The target is the bacterial hydrogenase maturation factor HypA.

Target sequence: MHEVGITRSIIEIAERSARDQGASKILSVTVEIGALSGVMAEAVEFCFEACSCGTFLEGATLIIEQIAGRGRCRECGTEAAIDTFTFACPACGEFALDRLQGDELRIREMEID

Starting binder, a nanobody, with both chains numbered sequentially rather than by an antibody scheme: QVQLQESGGGLVQAGGSLRLSCAASGSLSGYSEMGWYRQAPGKEREFVATITDDGSTNYADSVKGRFTISRDNAKNTVYLQMNSLKPEDTAVYYCAVPYYVDDEPGIELIYWGQGTQVTVSS

This is the structural model for those sequences.
Amino acid sequence: MHEVGITRSIIEIAERSARDQGASKILSVTVEIGALSGVMAEAVEFCFEACSCGTFLEGATLIIEQIAGRGRCRECGTEAAIDTFTFACPACGEFALDRLQGDELRIREMEID
Amino acid sequence: QVQLQESGGGLVQAGGSLRLSCAASGSLSGYSEMGWYRQAPGKEREFVATITDDGSTNYADSVKGRFTISRDNAKNTVYLQMNSLKPEDTAVYYCAVPYYVDDEPGIELIYWGQGTQVTVSS
């Protein structure tokens, strides 16, 4: 399952960052996951405890902030909420939506000991 | 490592203006996205605005029409022009830069500045 791979990558990046700061333990990590990213927040949450065992994140709190999709139409300028099935501008009908947000897969911050 | 230096905060009367700057430096060349967040006392840090290297902008609803984000790509500097300031705009303003640390699966780490205080008096 690719969320397991993503969860392991988050942990590895967080450990590297903490180690570079001279720490060996992470107390919490806050991750942004966009609604349009293709990553299921619940799957990452489900995997986290098992994936973090034996790492700097063992026993750490995982905080996931889900970021809603938003788009702007190049033709009419309307900004609207969008999901993975939104292809046309809800105001003018043109296939001209640019994504403003919703693609995030980011470690926003971490608390180290 | 990325280093971010904010400036331009201060005390201003309601209706006034301020211009914030954030210079990004370090071993990294160019940034695809730079942005501003803010945190009022007792509240969570919230999104204000972002700008991509090609000039696309995104704003929080609470600041649209009043704030303008811009960037100077040659200097890796982002600016926030804040007009028609209100007391509810009072917060510490943070510069933020997401940076890719793995190209598969494209996970980013957000780097933050130290913050600059903006206080809007009534």
């Amino acid at each position: 399952m690719h969320e397991v791979g993503i969860t392991r990558s988050i942990i590895e990046i967080a450990e590297r960052s903490a180690r570079d700061q001279g720490a060996s333990k992470i107390l919490s990590v806050t991750v942004e996951i966009g609604a349009l990213s293709g990553v299921m927040a619940e799957a990452v949450e489900f995997c986290f405890e098992a994936c973090s065992c034996g790492t700097f994140l063992e026993g750490a709190t995982l905080i996931i902030e889900q970021i809603a999709g938003r788009g702007r139409c190049r033709e009419c300028g309307t900004e609207a909420a969008i999901d993975t099935f939104t292809f046309a501008c809800p105001a003018c009908g043109e296939f001209a939506l640019d994504r403003l947000q919703g693609d995030e897969l980011r470690i926003r911050e971490m608390e180290i000991d | 490592q990325v280093q971010l230096q904010e400036s331009g905060g201060g005390l201003v009367q309601a209706g006034g203006s301020l211009r914030l700057s954030c210079a990004a430096s370090g071993s990294l060349s160019g940034y695809s996205e730079m942005g501003w967040y803010r945190q009022a006392p007792g509240k969570e840090r919230e999104f204000v605005a972002t700008i991509t290297d090609d000039g696309s902008t995104n704003y929080a609803d609470s600041v649209k029409g009043r704030f303008t984000i811009s960037r100077d790509n040659a200097k890796n500097t982002v600016y926030l022009q804040m007009n028609s300031l209100k007391p509810e705009d009072t917060a510490v303003y943070y510069c933020a830069v997401p940076y890719y640390v793995d190209d598969e699966p494209g996970i980013e780490l957000i780097y933050w500045g130290q913050g600059t205080q903006v206080t809007v008096s009534s």

Every structure and binding outcome described here comes from computational prediction, and none has been measured.

The first design makes the replacement L109→A in the binder's CDR3, and its predicted affinity is far lower than that of the starting sequence, our initial reference. The leucine packs against target I107, on a β-strand. With alanine, the binder can no longer be placed on the target with confidence. Alanine keeps only a methyl group of the leucine side chain, so the likely cause is the loss of a hydrophobic contact that helps anchor the loop. The reference stays as it is.

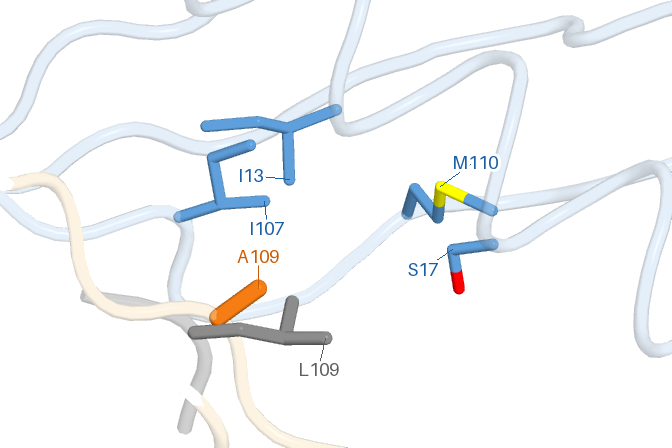
L109→A near target I13, S17, I107 and M110, with the old side chain in gray, the new one in orange and target residues in blue. The close-ups each come from a single predicted structure, whose polar contacts are dashed; the text goes by what most predictions agree on, which may be fewer bonds.

The next design carries P105→Y, also in CDR3, and the computed verdict is that it stabilizes binding. Proline touches only target I6, whereas tyrosine lies against G5, I6 and S9 of the target's N-terminal helix. A glycine leaves a stretch of helix surface exposed, and a flat aromatic ring is well suited to covering it, which probably explains the gain. This design becomes the reference.

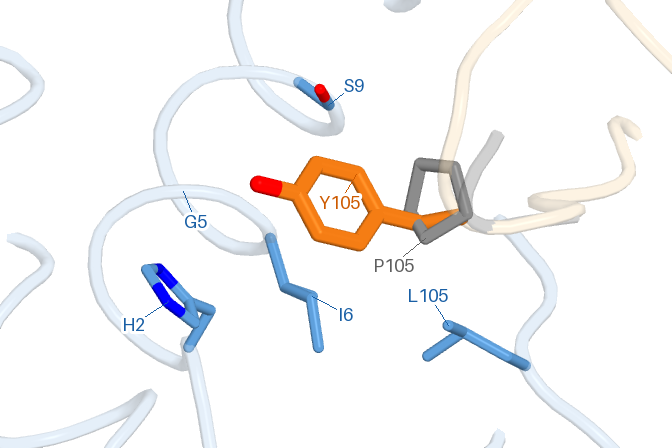
P105→Y beside target H2, G5, I6, S9 and L105.

With T57→I in CDR2 and Y105→E and L109→Q in CDR3, the binder is expected to bind far worse. In the reference, these positions supply a backbone hydrogen bond to target R72, the ring on the helix, and the packing on target I107. The variant has no reliable pose, so its contacts cannot be read. Putting polar side chains at both packing sites is a plausible cause, but the blame cannot be divided, and none of the replacements is kept.

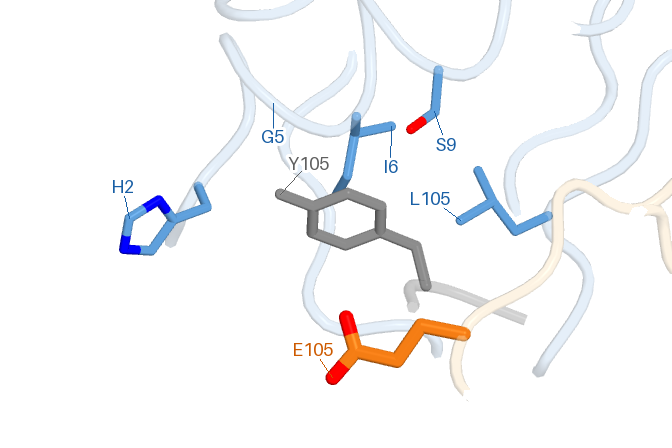
Y105→E laid onto the earlier design's pose, with target H2, G5, I6, S9 and L105.

The modeled complex suggests that S56→I, in CDR2, tightens binding. Serine has no lasting contact with the target, while isoleucine packs against target D98. Although aspartate is charged, its backbone and methylene group offer some surface to pack on, and the larger side chain appears to reach it. The reference now carries both I56 and Y105.

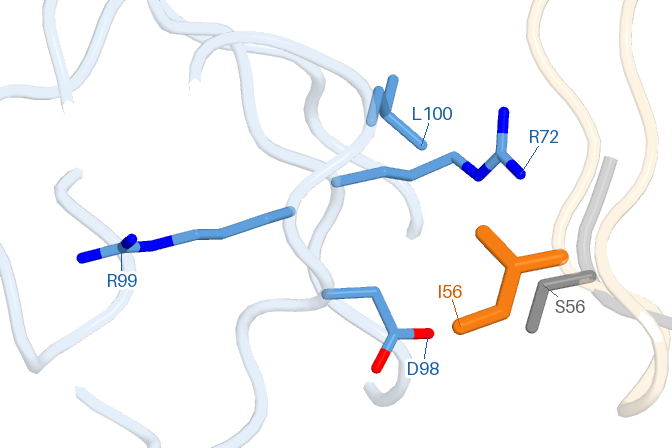
S56→I with target R72, D98, R99 and L100.

Once T57→S is made next door, predicted affinity is about the same. Serine preserves the backbone hydrogen bond to target R72, as one would expect of a bond that does not need threonine's methyl group. Elsewhere, the binder's framework residue W112 begins to pack on target R108, with no evident benefit. The reference keeps threonine.

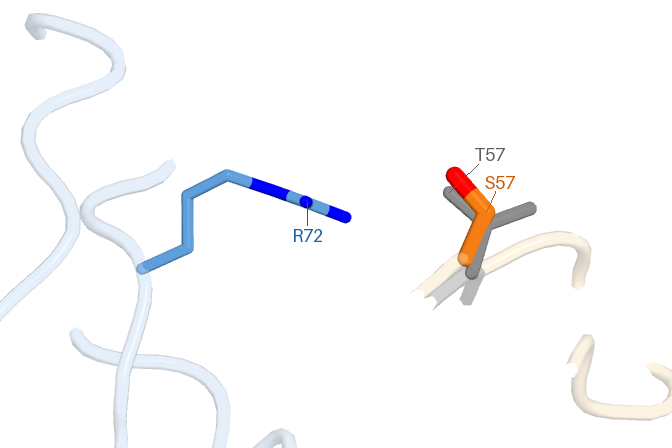
T57→S beside target R72.

Another design combines D102→Q, E108→I and L109→W in CDR3, and the prediction is strongly destabilizing. Binder D102 only grazes target S9 and I13, but E108 is deeply involved: its backbone pairs with target L105 and I107, and its side chain packs on target R106 and forms a salt bridge with it. No trustworthy pose emerges for the variant. Isoleucine cannot make that salt bridge, and tryptophan may be too large for the leucine's place on target I107, though neither effect is isolated here. The set is dropped.

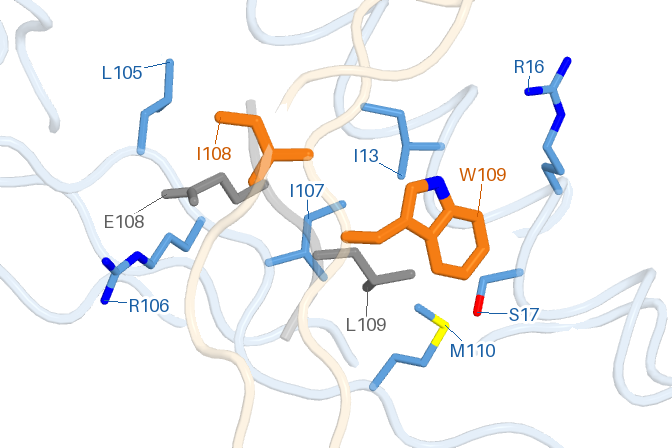
L109→W and E108→I laid onto the earlier design's pose, with target residues including I13, L105, R106 and I107.

With T57→I alone, the binder is predicted to bind about as well as the reference, which is retained. The backbone hydrogen bond to target R72 survives even without a hydroxyl on the side chain. This also suggests that the earlier design containing T57→I suffers from its replacements at binder positions 105 and 109.

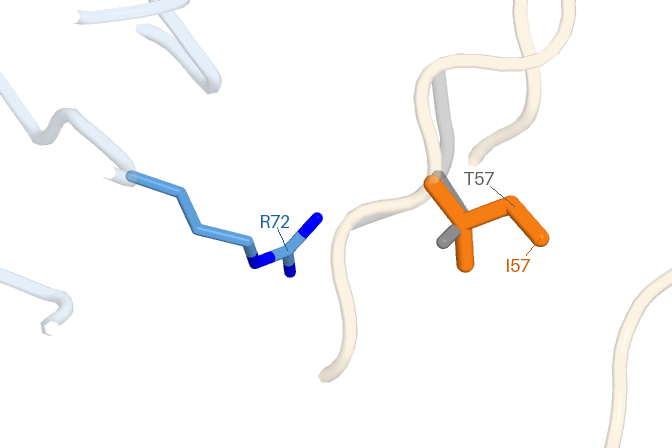
T57→I beside target R72.

In the model, I110→L in CDR3 loosens binding drastically. The isoleucine packs on target R106 and R108 while its backbone pairs with target I107. Leucine has the same atoms in a different arrangement, yet leaves the binder without a convincing pose. Isoleucine branches at the β-carbon, which favors an extended backbone and may also fit better against the arginines. That is only an inference, but it shows why a conservative replacement should not be assumed harmless. Isoleucine stays.

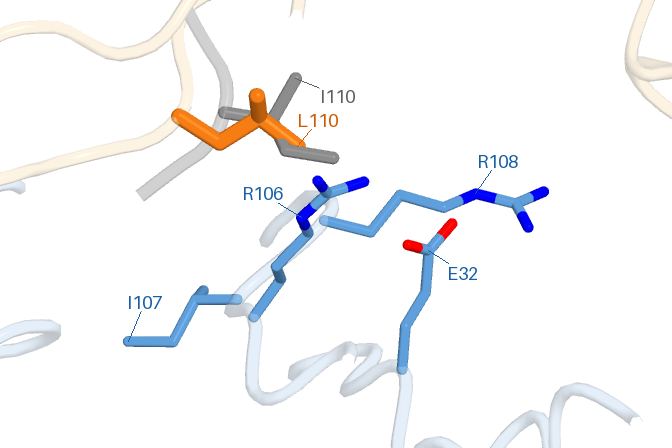
I110→L laid onto the earlier design's pose, with target E32, R106, I107 and R108.

Once P98→E is introduced near the start of CDR3, predicted affinity is lower. Proline packs on target R106, and glutamate keeps that packing and adds a salt bridge. However, binder E108 loses its own salt bridge to the same arginine, so the acids may simply be competing for a partner. Binder I107 gains packing on target I10, and binder E44 no longer sits close to the like-charged target E65, but these changes do not compensate. The reference is unchanged.

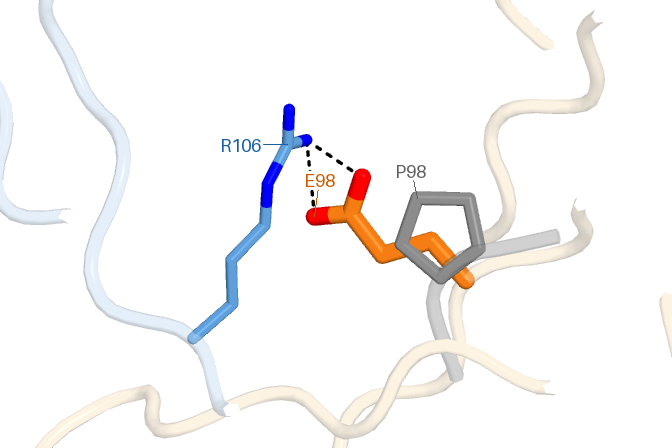
P98→E beside target R106.

The next design carries I56→K and N58→I in CDR2 together with P98→W, and the computed verdict is strongly destabilizing. Lysine gives up the packing on target D98. Isoleucine at 58 still rests on target L100 but cannot make asparagine's hydrogen bond to target Q101, and binder T57 loses its bond to target R72. Tryptophan still packs on target R106, while binder R45 ends up near the like-charged target R108. A loosened CDR2 and crowding at position 98 could both contribute, and the design is set aside.

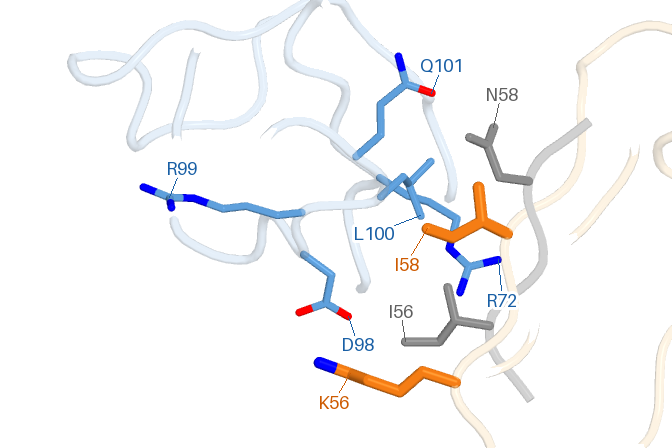
N58→I and I56→K with target R72, D98, R99, L100 and Q101.

With I56→S, P98→A and Y105→R, the binder is expected to bind worse. Serine again makes no steady contact, and alanine packs on target R106 as proline does. Arginine keeps the packing on target G5 and I6 and hydrogen-bonds to S9, but loses the contact with target H2 that tyrosine makes in the current reference. Undoing the helpful isoleucine probably accounts for part of the decline; the shares of the other replacements are unknown. Nothing is carried forward.

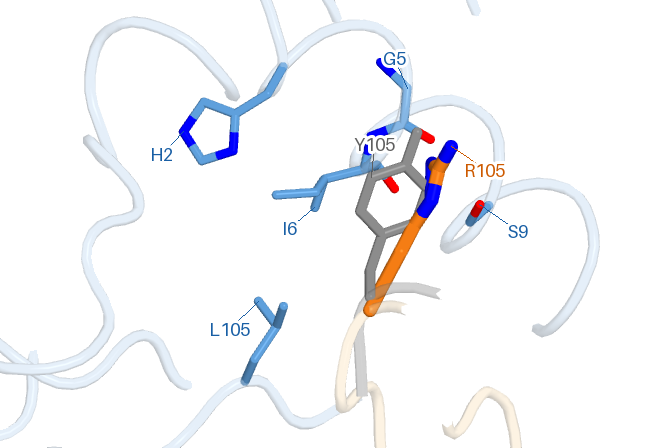
Y105→R beside target H2, G5, I6, S9 and L105.

The model suggests that I56→E, Y105→M and I110→G together loosen binding severely, leaving no dependable pose. Glutamate would bring a negative charge toward target D98, and methionine lacks the ring that covers the helix. Glycine removes the side chain that packs on target R106 and R108 and makes the paired backbone more flexible. Since even leucine is poorly tolerated at 110, glycine is a strong suspect, though not a proven one. The reference holds.

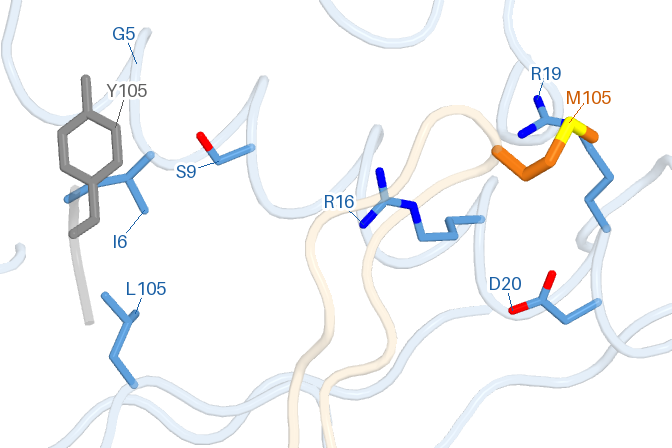
Y105→M laid onto the earlier design's pose, with target residues including G5, I6, S9 and L105.

Once P98→A, V101→Q and D103→S are all in CDR3, predicted affinity is higher. The direct contacts hardly change: alanine packs on target R106, glutamine takes over valine's packing on target I13, and position 103 makes no steady contact either way. Elsewhere, binder I107 gains packing on target I10, binder W112 packs on target R108, and binder E44 is no longer close to target E65. The loop may be settling more comfortably, but each of these shifts has also appeared in a design that does not improve, so they are an incomplete explanation. No single replacement can take the credit, and all three enter the reference.

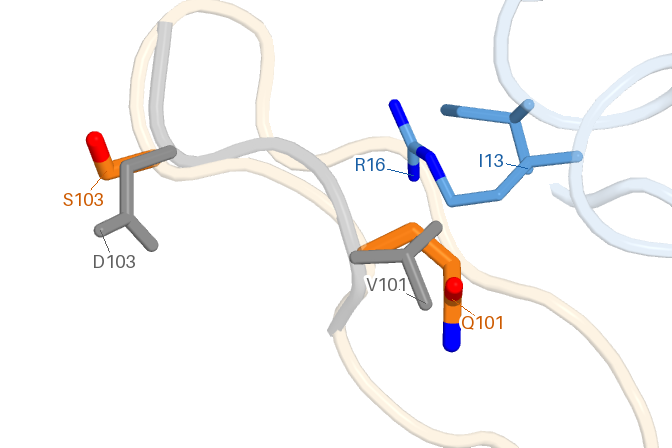
V101→Q and D103→S near target I13 and R16.

T57→I is then made on this new reference, and the computed verdict is neutral. The backbone hydrogen bond to target R72 persists once more. Threonine, serine and isoleucine all behave alike here, which is typical of a position that contributes through its main chain. Threonine remains.

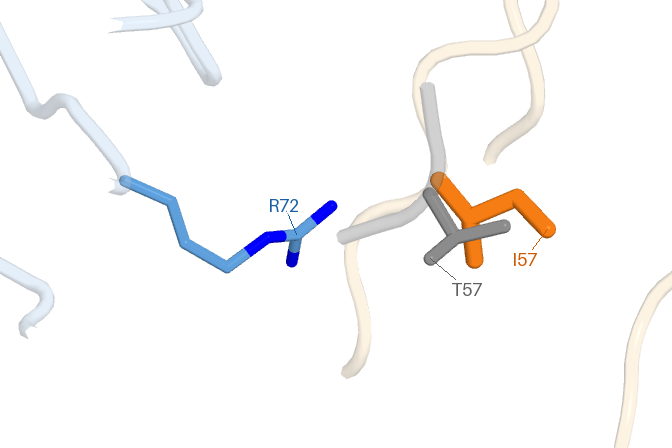
T57→I on the updated reference, beside target R72.

With A98→Y in place, the binder is predicted to bind far worse. Tyrosine still packs on target R106, but binder I107 loses its contact with target I10, and binder K64 comes close to the like-charged target R70. The ring may force the loop, and the binder with it, to shift. This fits the poorer predictions for glutamate and for the tryptophan-containing design, suggesting that position 98 has room only for a compact residue. Alanine is kept.

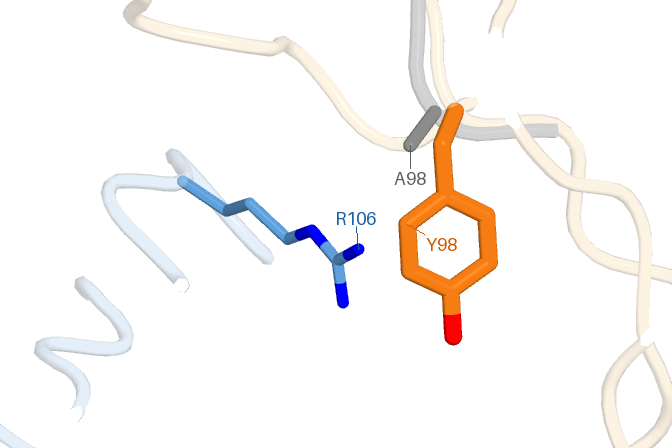
A98→Y beside target R106.

The modeled complex suggests that E104→R, in CDR3, leaves binding essentially unchanged. Glutamate has no steady partner on the target, and arginine merely brushes target S9. A full reversal of charge with so little effect implies that this side chain mostly faces solvent. The replacement is not adopted.

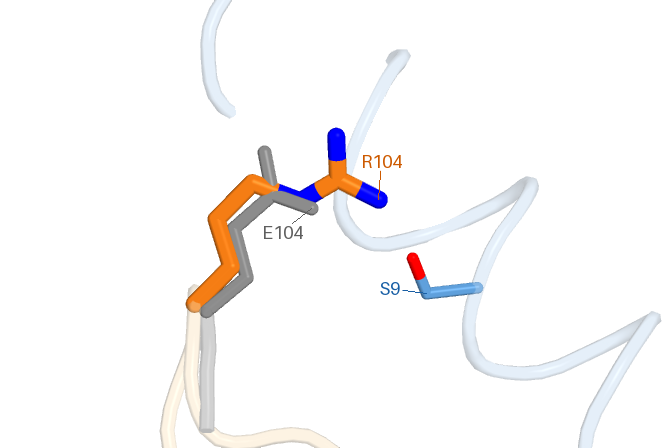
E104→R near target S9.

Once I56→R is in CDR2, predicted affinity is lower. One might expect arginine to pair with target D98, but it forms no salt bridge. It hydrogen-bonds to the backbone of target R99 instead, and the packing on D98 is lost. A long, flexible side chain making an exposed hydrogen bond seems a poor trade for isoleucine's close fit, so the reference keeps I56.

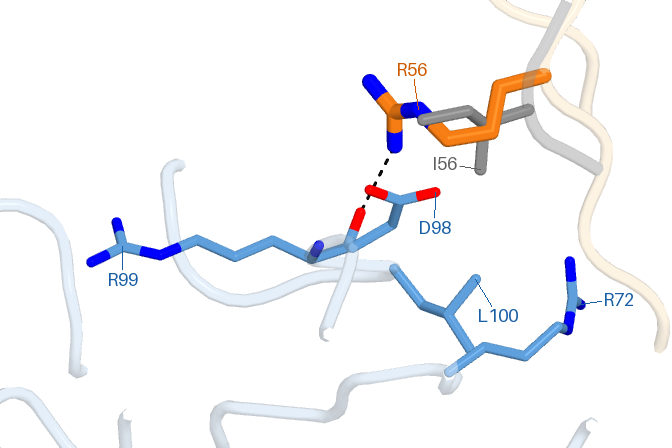
I56→R with target R72, D98, R99 and L100.

For D53→S, also in CDR2, the computed verdict is neutral. Neither aspartate nor serine makes a stable contact with the target, so removing the charge appears to change little. Belonging to a CDR does not by itself put a residue in the interface. The reference keeps aspartate.

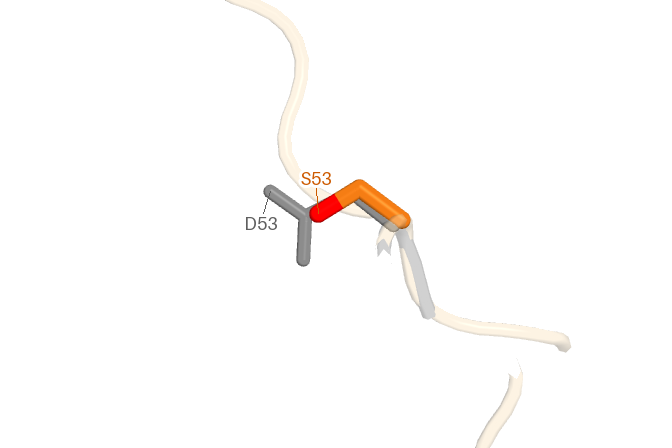
D53→S, with no target residue near enough to be drawn.

With I56→S, N58→D and L109→S, the binder is expected to bind far worse, and its position on the target becomes uncertain. The serines remove the side chains that pack on target D98 and I107. Aspartate at 58 lacks the amide's hydrogen-bond donor and adds a charge where asparagine meets target L100 and Q101. Since L109→A is enough on its own to lose the pose, L109→S may well be the main cause. None of these is kept.

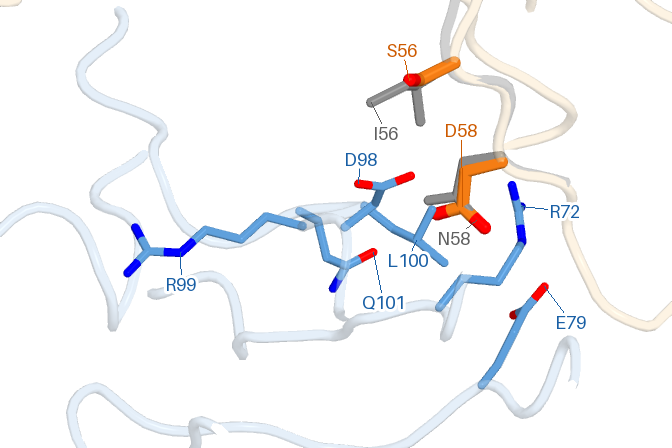
N58→D and I56→S laid onto the earlier design's pose, with target R72, E79, D98, R99, L100 and Q101.

The best design overall is therefore the last reference, carrying S56→I, P98→A, V101→Q, D103→S and P105→Y. It is predicted to bind far better than the starting nanobody, with a confidently modeled interface.

Final sequence: QVQLQESGGGLVQAGGSLRLSCAASGSLSGYSEMGWYRQAPGKEREFVATITDDGITNYADSVKGRFTISRDNAKNTVYLQMNSLKPEDTAVYYCAVAYYQDSEYGIELIYWGQGTQVTVSS

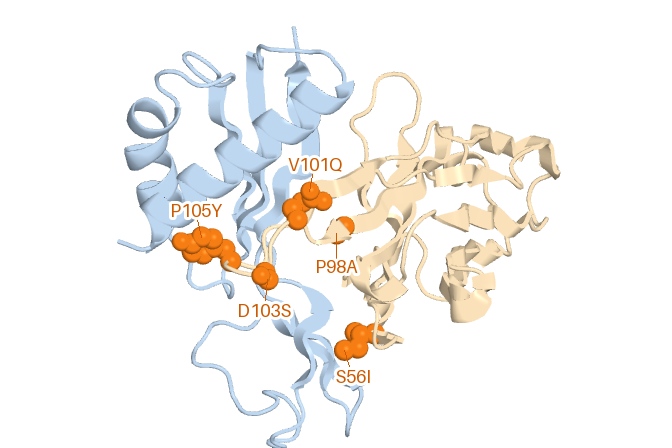
The whole final complex, with the target in pale blue, the binder in pale orange and the side chains that differ from the start as orange spheres.

Above all, the predictions favor a CDR3 that pairs its backbone with the target strand running from L105 to R108 while covering the neighboring helix. Binder E108 and I110 make the backbone hydrogen bonds. Position 109 is best left as leucine against target I107, and position 110 as isoleucine against target R106 and R108. Binder E33 and E108 form salt bridges with target R106, and binder W112 contacts target R108, although these roles are not tested individually.

On the helix, the predictions favor tyrosine at binder position 105, lying over target G5, I6 and S9. Beside it, binder I107 provides a hydrophobic side chain between the helix and target L105, and binder Q101 packs on target I13. Position 98 does best with a compact residue, alanine or proline.

CDR2 holds a second patch, where the favored arrangement has isoleucine at 56 against target D98 and asparagine at 58 against target L100 and Q101. Binder K64 in the framework adds a salt bridge to target E79. Position 57 binds through its backbone and, like 53 and 104, tolerates the replacements tried. The changes to avoid, according to these predictions, are shrinking or reshaping the hydrophobic residues at 109 and 110, adding bulk or a competing acid at 98, and trading the packing at 56 for a small or charged side chain.